Substitutions in a minibinder directed at RidA

The target was the bacterial enamine deaminase RidA.

Target sequence: MTKTAETARIEPGTGAAPAAPPSLLQALQPEGWPQPRGYANGMAGRGRMALTGGQIGWTPEGKFSDVFVEQVRQTLENVVAVVRAAGGGPEHIARLTWYVTDMEAYRNCLKDLGPAYRSVMGRNFPAMAVVQVLSLVEPEAMVEIEGTAILPE

Starting binder sequence: MVVPIVKAKLLSREVLEKDGERYAINKFLLRDSEGRELELTLEVNLYWYPDLAEDIVNGDVDVYADYEGDKAKIYLVDAKTNYSFAQVVVRLKD

Every structure and binding outcome described here was predicted by computation, and none was measured.

1. The first step applied Y47W/S84N to the starting binder, the initial template. Loop residue Y47 had lain against target L110, K111 and G114, hydrogen-bonding to the backbone there, while S84 had only grazed target S23. Versus the template, the variant was predicted to be a much stronger binder, and it became the new template. W47 rested on target K111 and P115, and N84 settled along target G13 to A16, forming backbone and side-chain hydrogen bonds. An amide suits such exposed backbone, although either substitution could have supplied the gain.

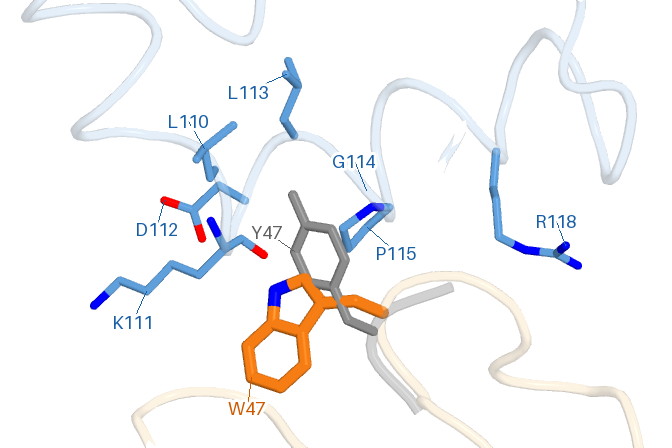
Y47W is shown near target L110 to P115 and R118, with the old side chain gray, the new one orange and target residues blue. Dashes in these pictures mark polar contacts in a single prediction; the text goes by what most predictions agree on, which may be fewer bonds.

2. In T81P/F85W, loop residue T81 had touched target E91, and strand residue F85 had lain against target R123 while bonding through its backbone to target G13. The modelled complex bound far less tightly than the template's, and the variant was dropped. No reliable pose emerged, so contacts could not explain the loss. Proline may have constrained the loop, or the larger indole may have fitted poorly.

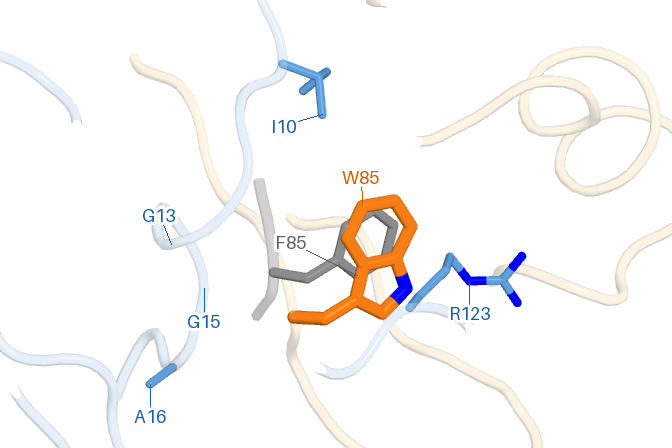
F85W is shown with target I10, G13, G15, A16 and R123.

3. L42M/V77W altered two strand residues: L42 had rested on target I10, and V77 had lightly brushed target A17 and A20. The pair amounted to a large predicted downgrade to binding and was discarded. The binder could not be placed with confidence. Crowding by tryptophan and loss of the leucine's fit were both plausible, but neither was tested alone.

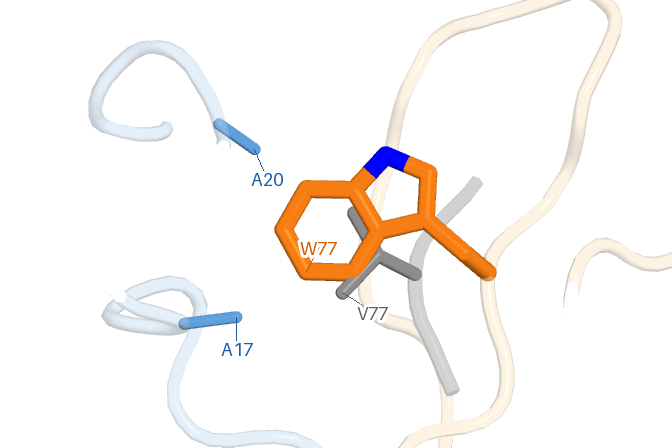
V77W is shown with target A17 and A20.

4. Next came W48F/Y64I. Loop residue W48 had contacted target G38, F125 and R118, and strand residue Y64 had covered target A19 and A20. Versus the template, this variant was probably the stronger binder, and both substitutions were kept. F48 lay against target R37, G38 and F125, I64 met target P18, and binder W47 formed a hydrogen bond to the backbone of target L110. The smaller side chains may have seated more easily while remaining hydrophobic.

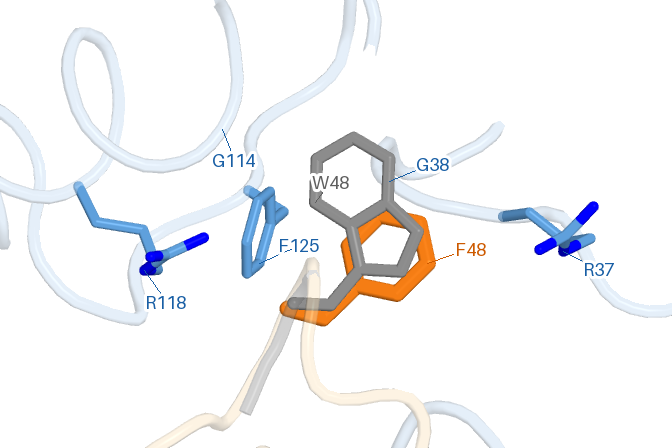
W48F is shown with target R37, G38, G114, R118 and F125.

5. In E37Y/N82G, strand residue E37 had paired with the backbone of target M1 and K3 and hydrogen-bonded to target T2, while loop residue N82 had touched target P21. The complex was predicted to bind far less tightly than the template's, so the template stood. Y37 kept the backbone pairing but lost the bond to T2, G82 made almost no contact, and binder Y83 left target L25 and M43. Losing the carboxylate, a good partner for a threonine hydroxyl, may have contributed.

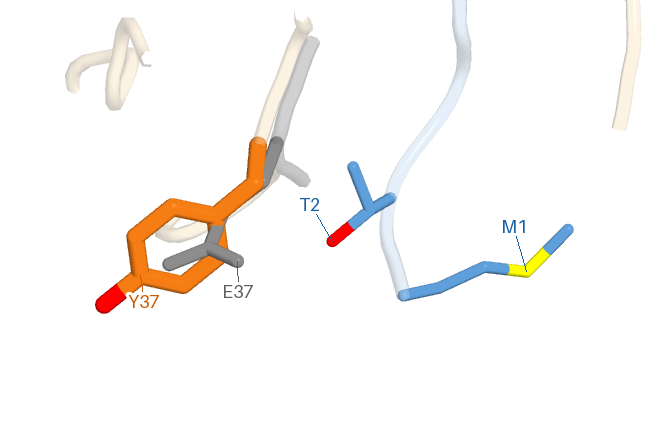
E37Y is shown with target M1 and T2.

6. E43I/N82G combined the same loop substitution with one at strand residue E43, which had formed a salt bridge to target R9 and backbone bonds to target A8 and I10. This was a predicted upgrade to binding and became the template. I43 retained the backbone bonds and lay across target T7, A8 and R9, while G82 remained peripheral. Isoleucine favors strands, and its broader contact may have outweighed the lost charge pair. Since G82 was tolerated here, E37Y was the likelier cause of the loss in step 5.

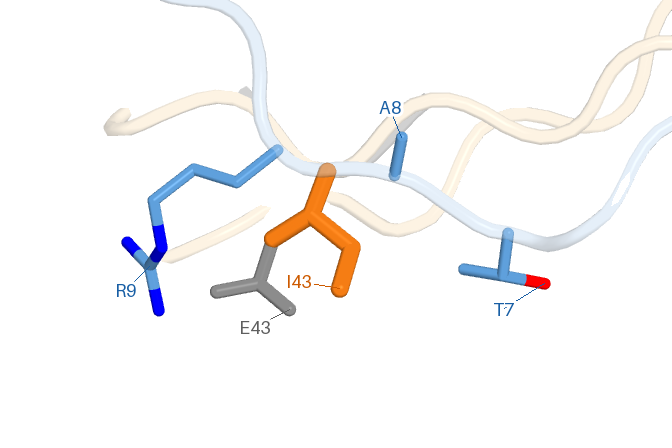
E43I is shown with target T7, A8 and R9.

7. In L46N/Y75I, loop residue L46 had scarcely reached target R118, and strand residue Y75 had lain over target A17 and P18. Versus the template, the variant was probably a much weaker binder, and it was set aside. Its pose was too uncertain to interpret. Aromatic rings often stack well on proline, so removing Y75 may have been costly, though L46 could also have supported the binder's own loop.

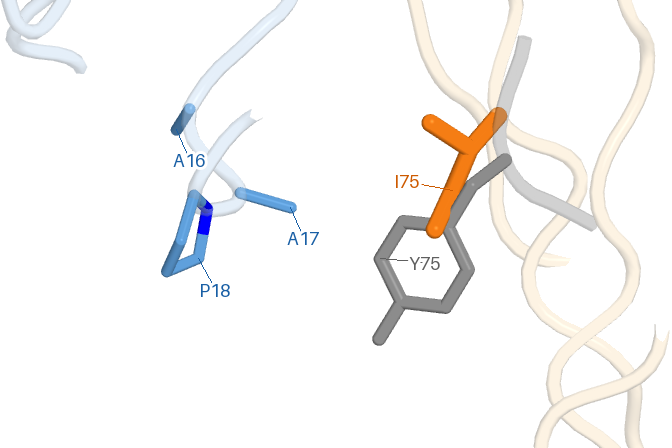
Y75I is shown with target A16, A17 and P18.

8. I43S/D55E replaced the isoleucine spanning target T7 to R9 and lengthened helix residue D55, which had formed a salt bridge with target R123. The computed complex bound less tightly than the template's, and neither substitution was kept. E55 preserved the bridge, whereas S43 kept its backbone bonds and R9 contact but no longer lay against T7 and A8. Reduced nonpolar contact at position 43 was the more apparent explanation.

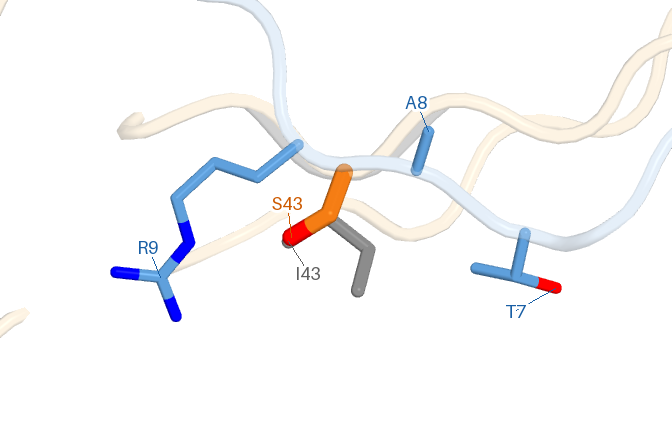
I43S is shown with target T7, A8 and R9.

9. D60Q/L76I involved two marginal contacts: loop residue D60 had just reached target R123, and strand residue L76 had grazed target I10. The pair was a predicted downgrade to binding and was not retained. Q60 had no consistent partner and I76 still only grazed I10, while binder V44 lost contact with I10 and binder L52 gained it. Removing a negative charge near R123 may have mattered, but the contacts gave no clear explanation.

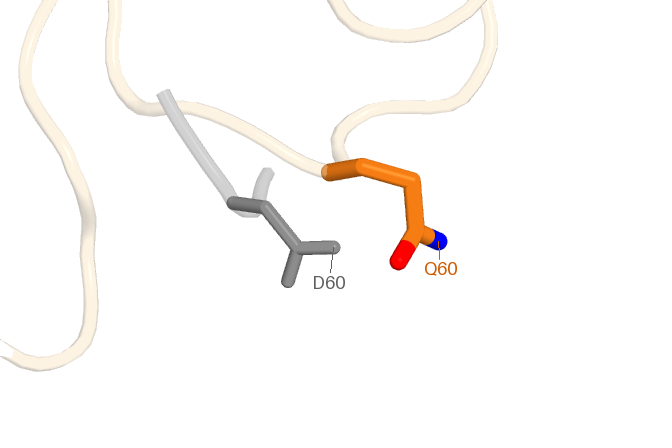
D60Q is shown with no target residue close enough to be drawn.

10. E39I/I43Y changed two residues on one binder strand. E39 had touched target T2 and T4, with backbone bonds to target K3 and A5, and I43 had covered target T7 to R9. Versus the template, the variant was probably the weaker binder, and it was dropped. I39 reproduced the glutamate's contacts, but Y43, like serine, gave up the packing against T7 and A8. This suggested that shape mattered more than bulk at position 43.

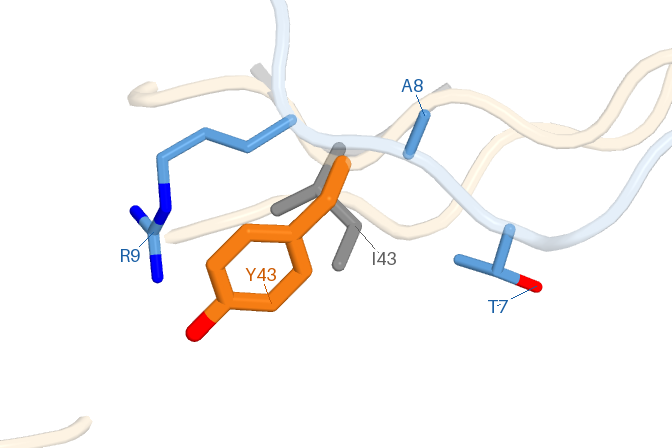
I43Y is shown with target T7, A8 and R9.

11. In F48V/N84Y, F48 had contacted target R37, G38 and F125, and N84 had hydrogen-bonded along target T14 and G15. The predicted complex bound much less tightly than the template's, which stayed in place. V48 reached only F125. Y84 spread over target G13 to A17 and kept a bond to T14, but the backbone-to-backbone pairing disappeared. Valine was probably too small for its site, and tyrosine's wider contact may have been a poor exchange for that pairing.

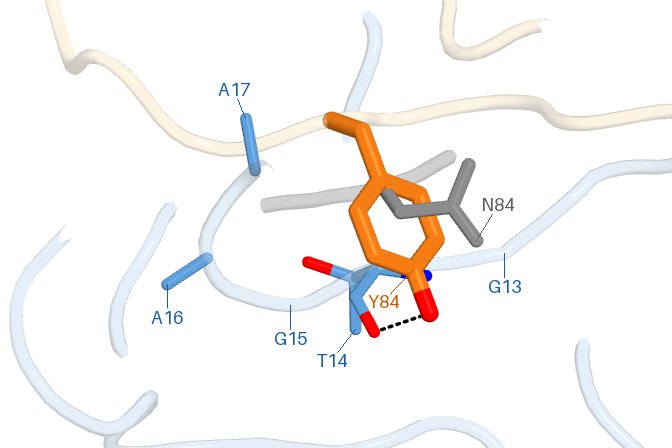
N84Y is shown with target G13 to A17.

12. I43D/Q87L again replaced the isoleucine over target T7 to R9, together with strand residue Q87, which had touched target G13 and bonded to the backbone of target E11. It was a large predicted downgrade to binding and was discarded. D43 formed no salt bridge with R9, and lost both the T7 and A8 packing and the backbone bond to target I10. L87 kept its backbone bond but left G13. Aspartate's low strand propensity may have loosened the pairing.

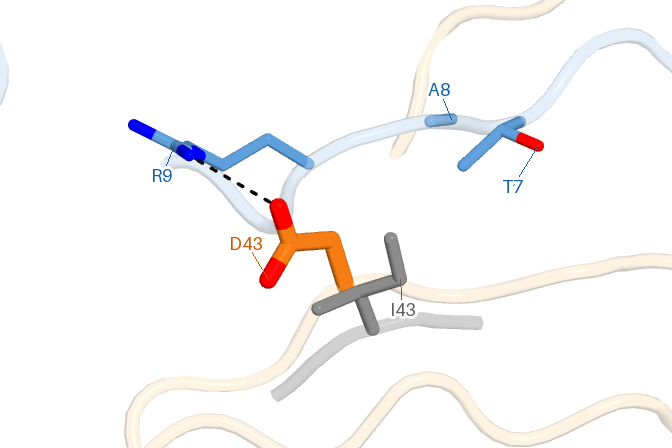
I43D is shown with target T7, A8 and R9.

13. In D55Y/I64R, D55 had been paired with target R123, and I64 had rested on target P18 and A20. Versus the template, the variant was probably a far weaker binder, and it was not carried forward. No dependable pose was obtained. On chemical grounds either substitution could have hurt, since one removed an arginine's counter-charge and the other brought a charge to a nonpolar patch.

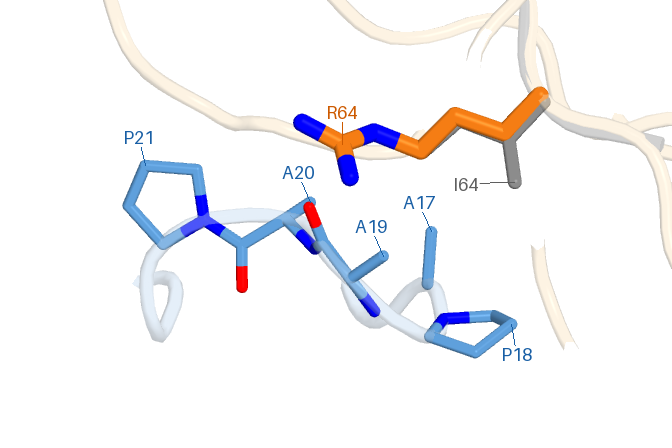
I64R is shown near target A17 to P21, with the variant laid onto the template's pose.

14. E37K/I43F exchanged the glutamate bonded to target T2 and the isoleucine lying along target T7 to R9. The modelled complex bound less tightly than the template's, and the template was unchanged. K37 lost the T2 hydrogen bond and the backbone bond to target M1, while F43 no longer lay against T7 and A8. Both losses echoed earlier steps, and either could have accounted for the result.

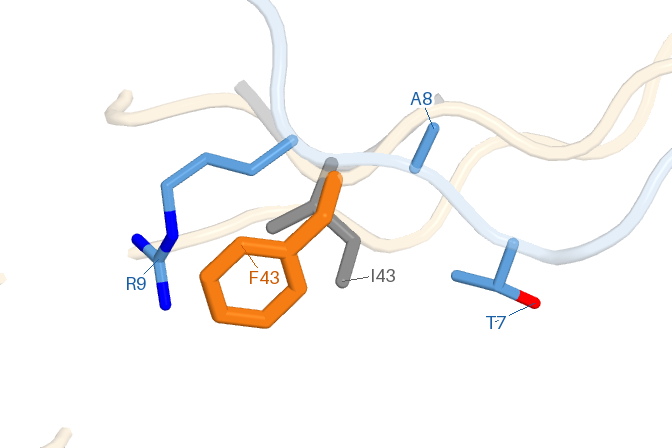
I43F is shown with target T7, A8 and R9.

15. V6K/Y23D altered strand residues V6, which had no consistent target contact, and Y23, which had touched and hydrogen-bonded to target R9. The pair was a predicted upgrade to binding and became the template. K6 also stayed clear of the target, whereas D23 formed a salt bridge with R9. This was the likelier source of the gain, since it gave R9 an acidic partner again while I43 stayed in place, but it was not tested alone.

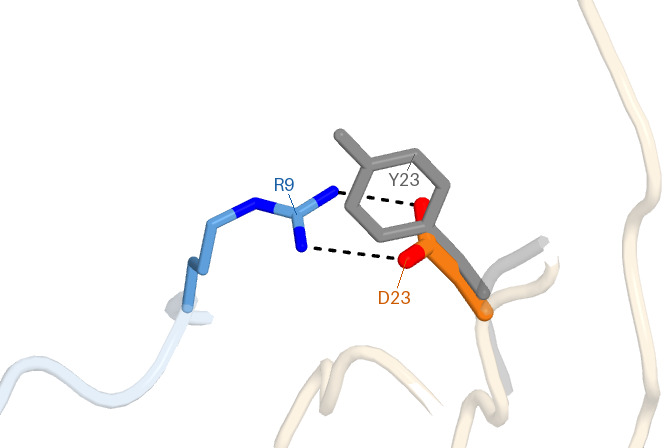
Y23D is shown with target R9.

16. In L42F/N84D, L42 had rested on target I10, and N84 had hydrogen-bonded to the backbone of target T14 and G15. Versus the template, the variant was probably a much weaker binder, and it was dropped. F42 lost I10 and only brushed target A8, while D84 shifted its bonds to target G15, A16 and A17. The ring may have fitted the leucine's site poorly, and aspartate, unlike asparagine, cannot normally donate a side-chain hydrogen bond.

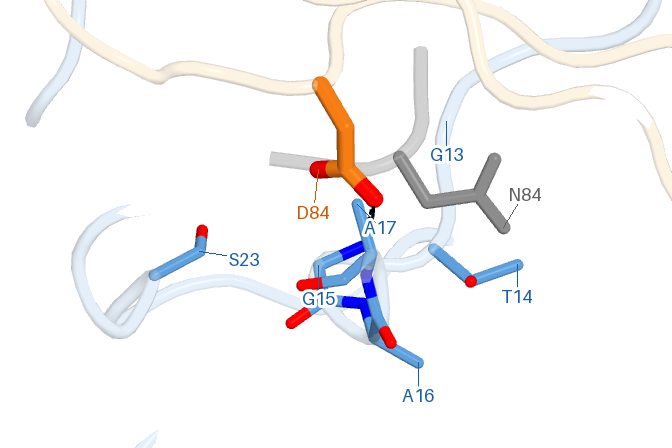
N84D is shown with target G13 to A17 and S23.

17. E37L/L42I replaced the glutamate bonded to target M1, T2 and K3 and the leucine against target I10. The complex was predicted to bind less tightly than the template's, and the variant was not kept. L37 lost the bonds to M1 and T2. I42 still touched I10, although binder L76 no longer did. The missing T2 bond, common to every replacement of E37, was a plausible cause.

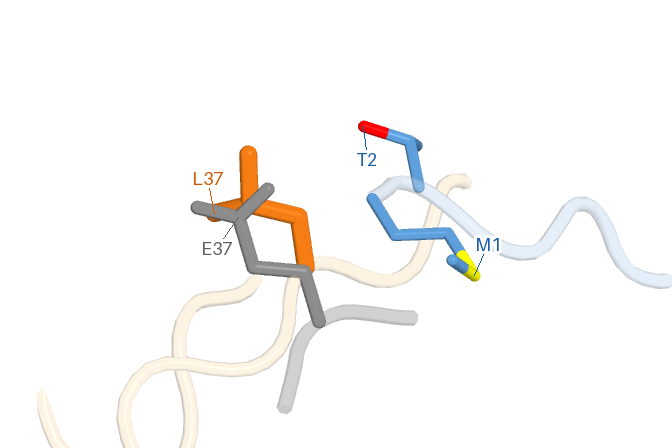
E37L is shown with target M1 and T2.

The best design was the template from step 15, carrying V6K/Y23D/E43I/Y47W/W48F/Y64I/N82G/S84N. Its interface was modelled with confidence, and it was predicted to bind far more strongly than the starting binder.

Final binder sequence: MVVPIKKAKLLSREVLEKDGERDAINKFLLRDSEGRELELTLIVNLWFYPDLAEDIVNGDVDVIADYEGDKAKIYLVDAKTGYNFAQVVVRLKD

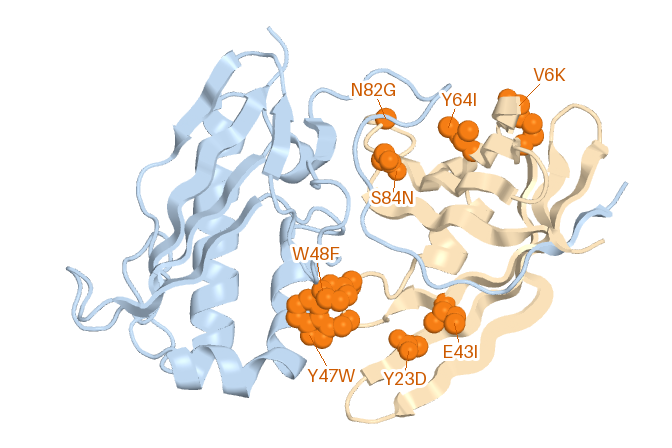
The final complex is shown with the target pale blue, the binder pale orange and the side chains that differ from the start as orange spheres.

The predictions favored a binder that paired its backbone with the target's N-terminal segment through residues 37 to 43 and 85 to 93. Along these strands they favored glutamate at 37 for target T2, leucine at 42 for target I10, and isoleucine at 43 across target T7 to R9. Acidic D23, E21, and D55 with D78 met target R9, R37 and R123, respectively. Aromatic W47 and F48 suited the surface around target L110, G114 and F125, asparagine at 84 suited the backbone of target T14 and G15, and I64 and Y75 covered target A17, P18 and A20.

The predictions disfavored replacing binder E37 or L42, putting small polar or aromatic residues at 43, shrinking 48 to valine, and exchanging N84 for tyrosine or aspartate. Variants that removed the charge at 55, added one at 64, or replaced Y75, V77 or F85 also fared poorly. Because substitutions were always made in pairs, each of these preferences remained an inference.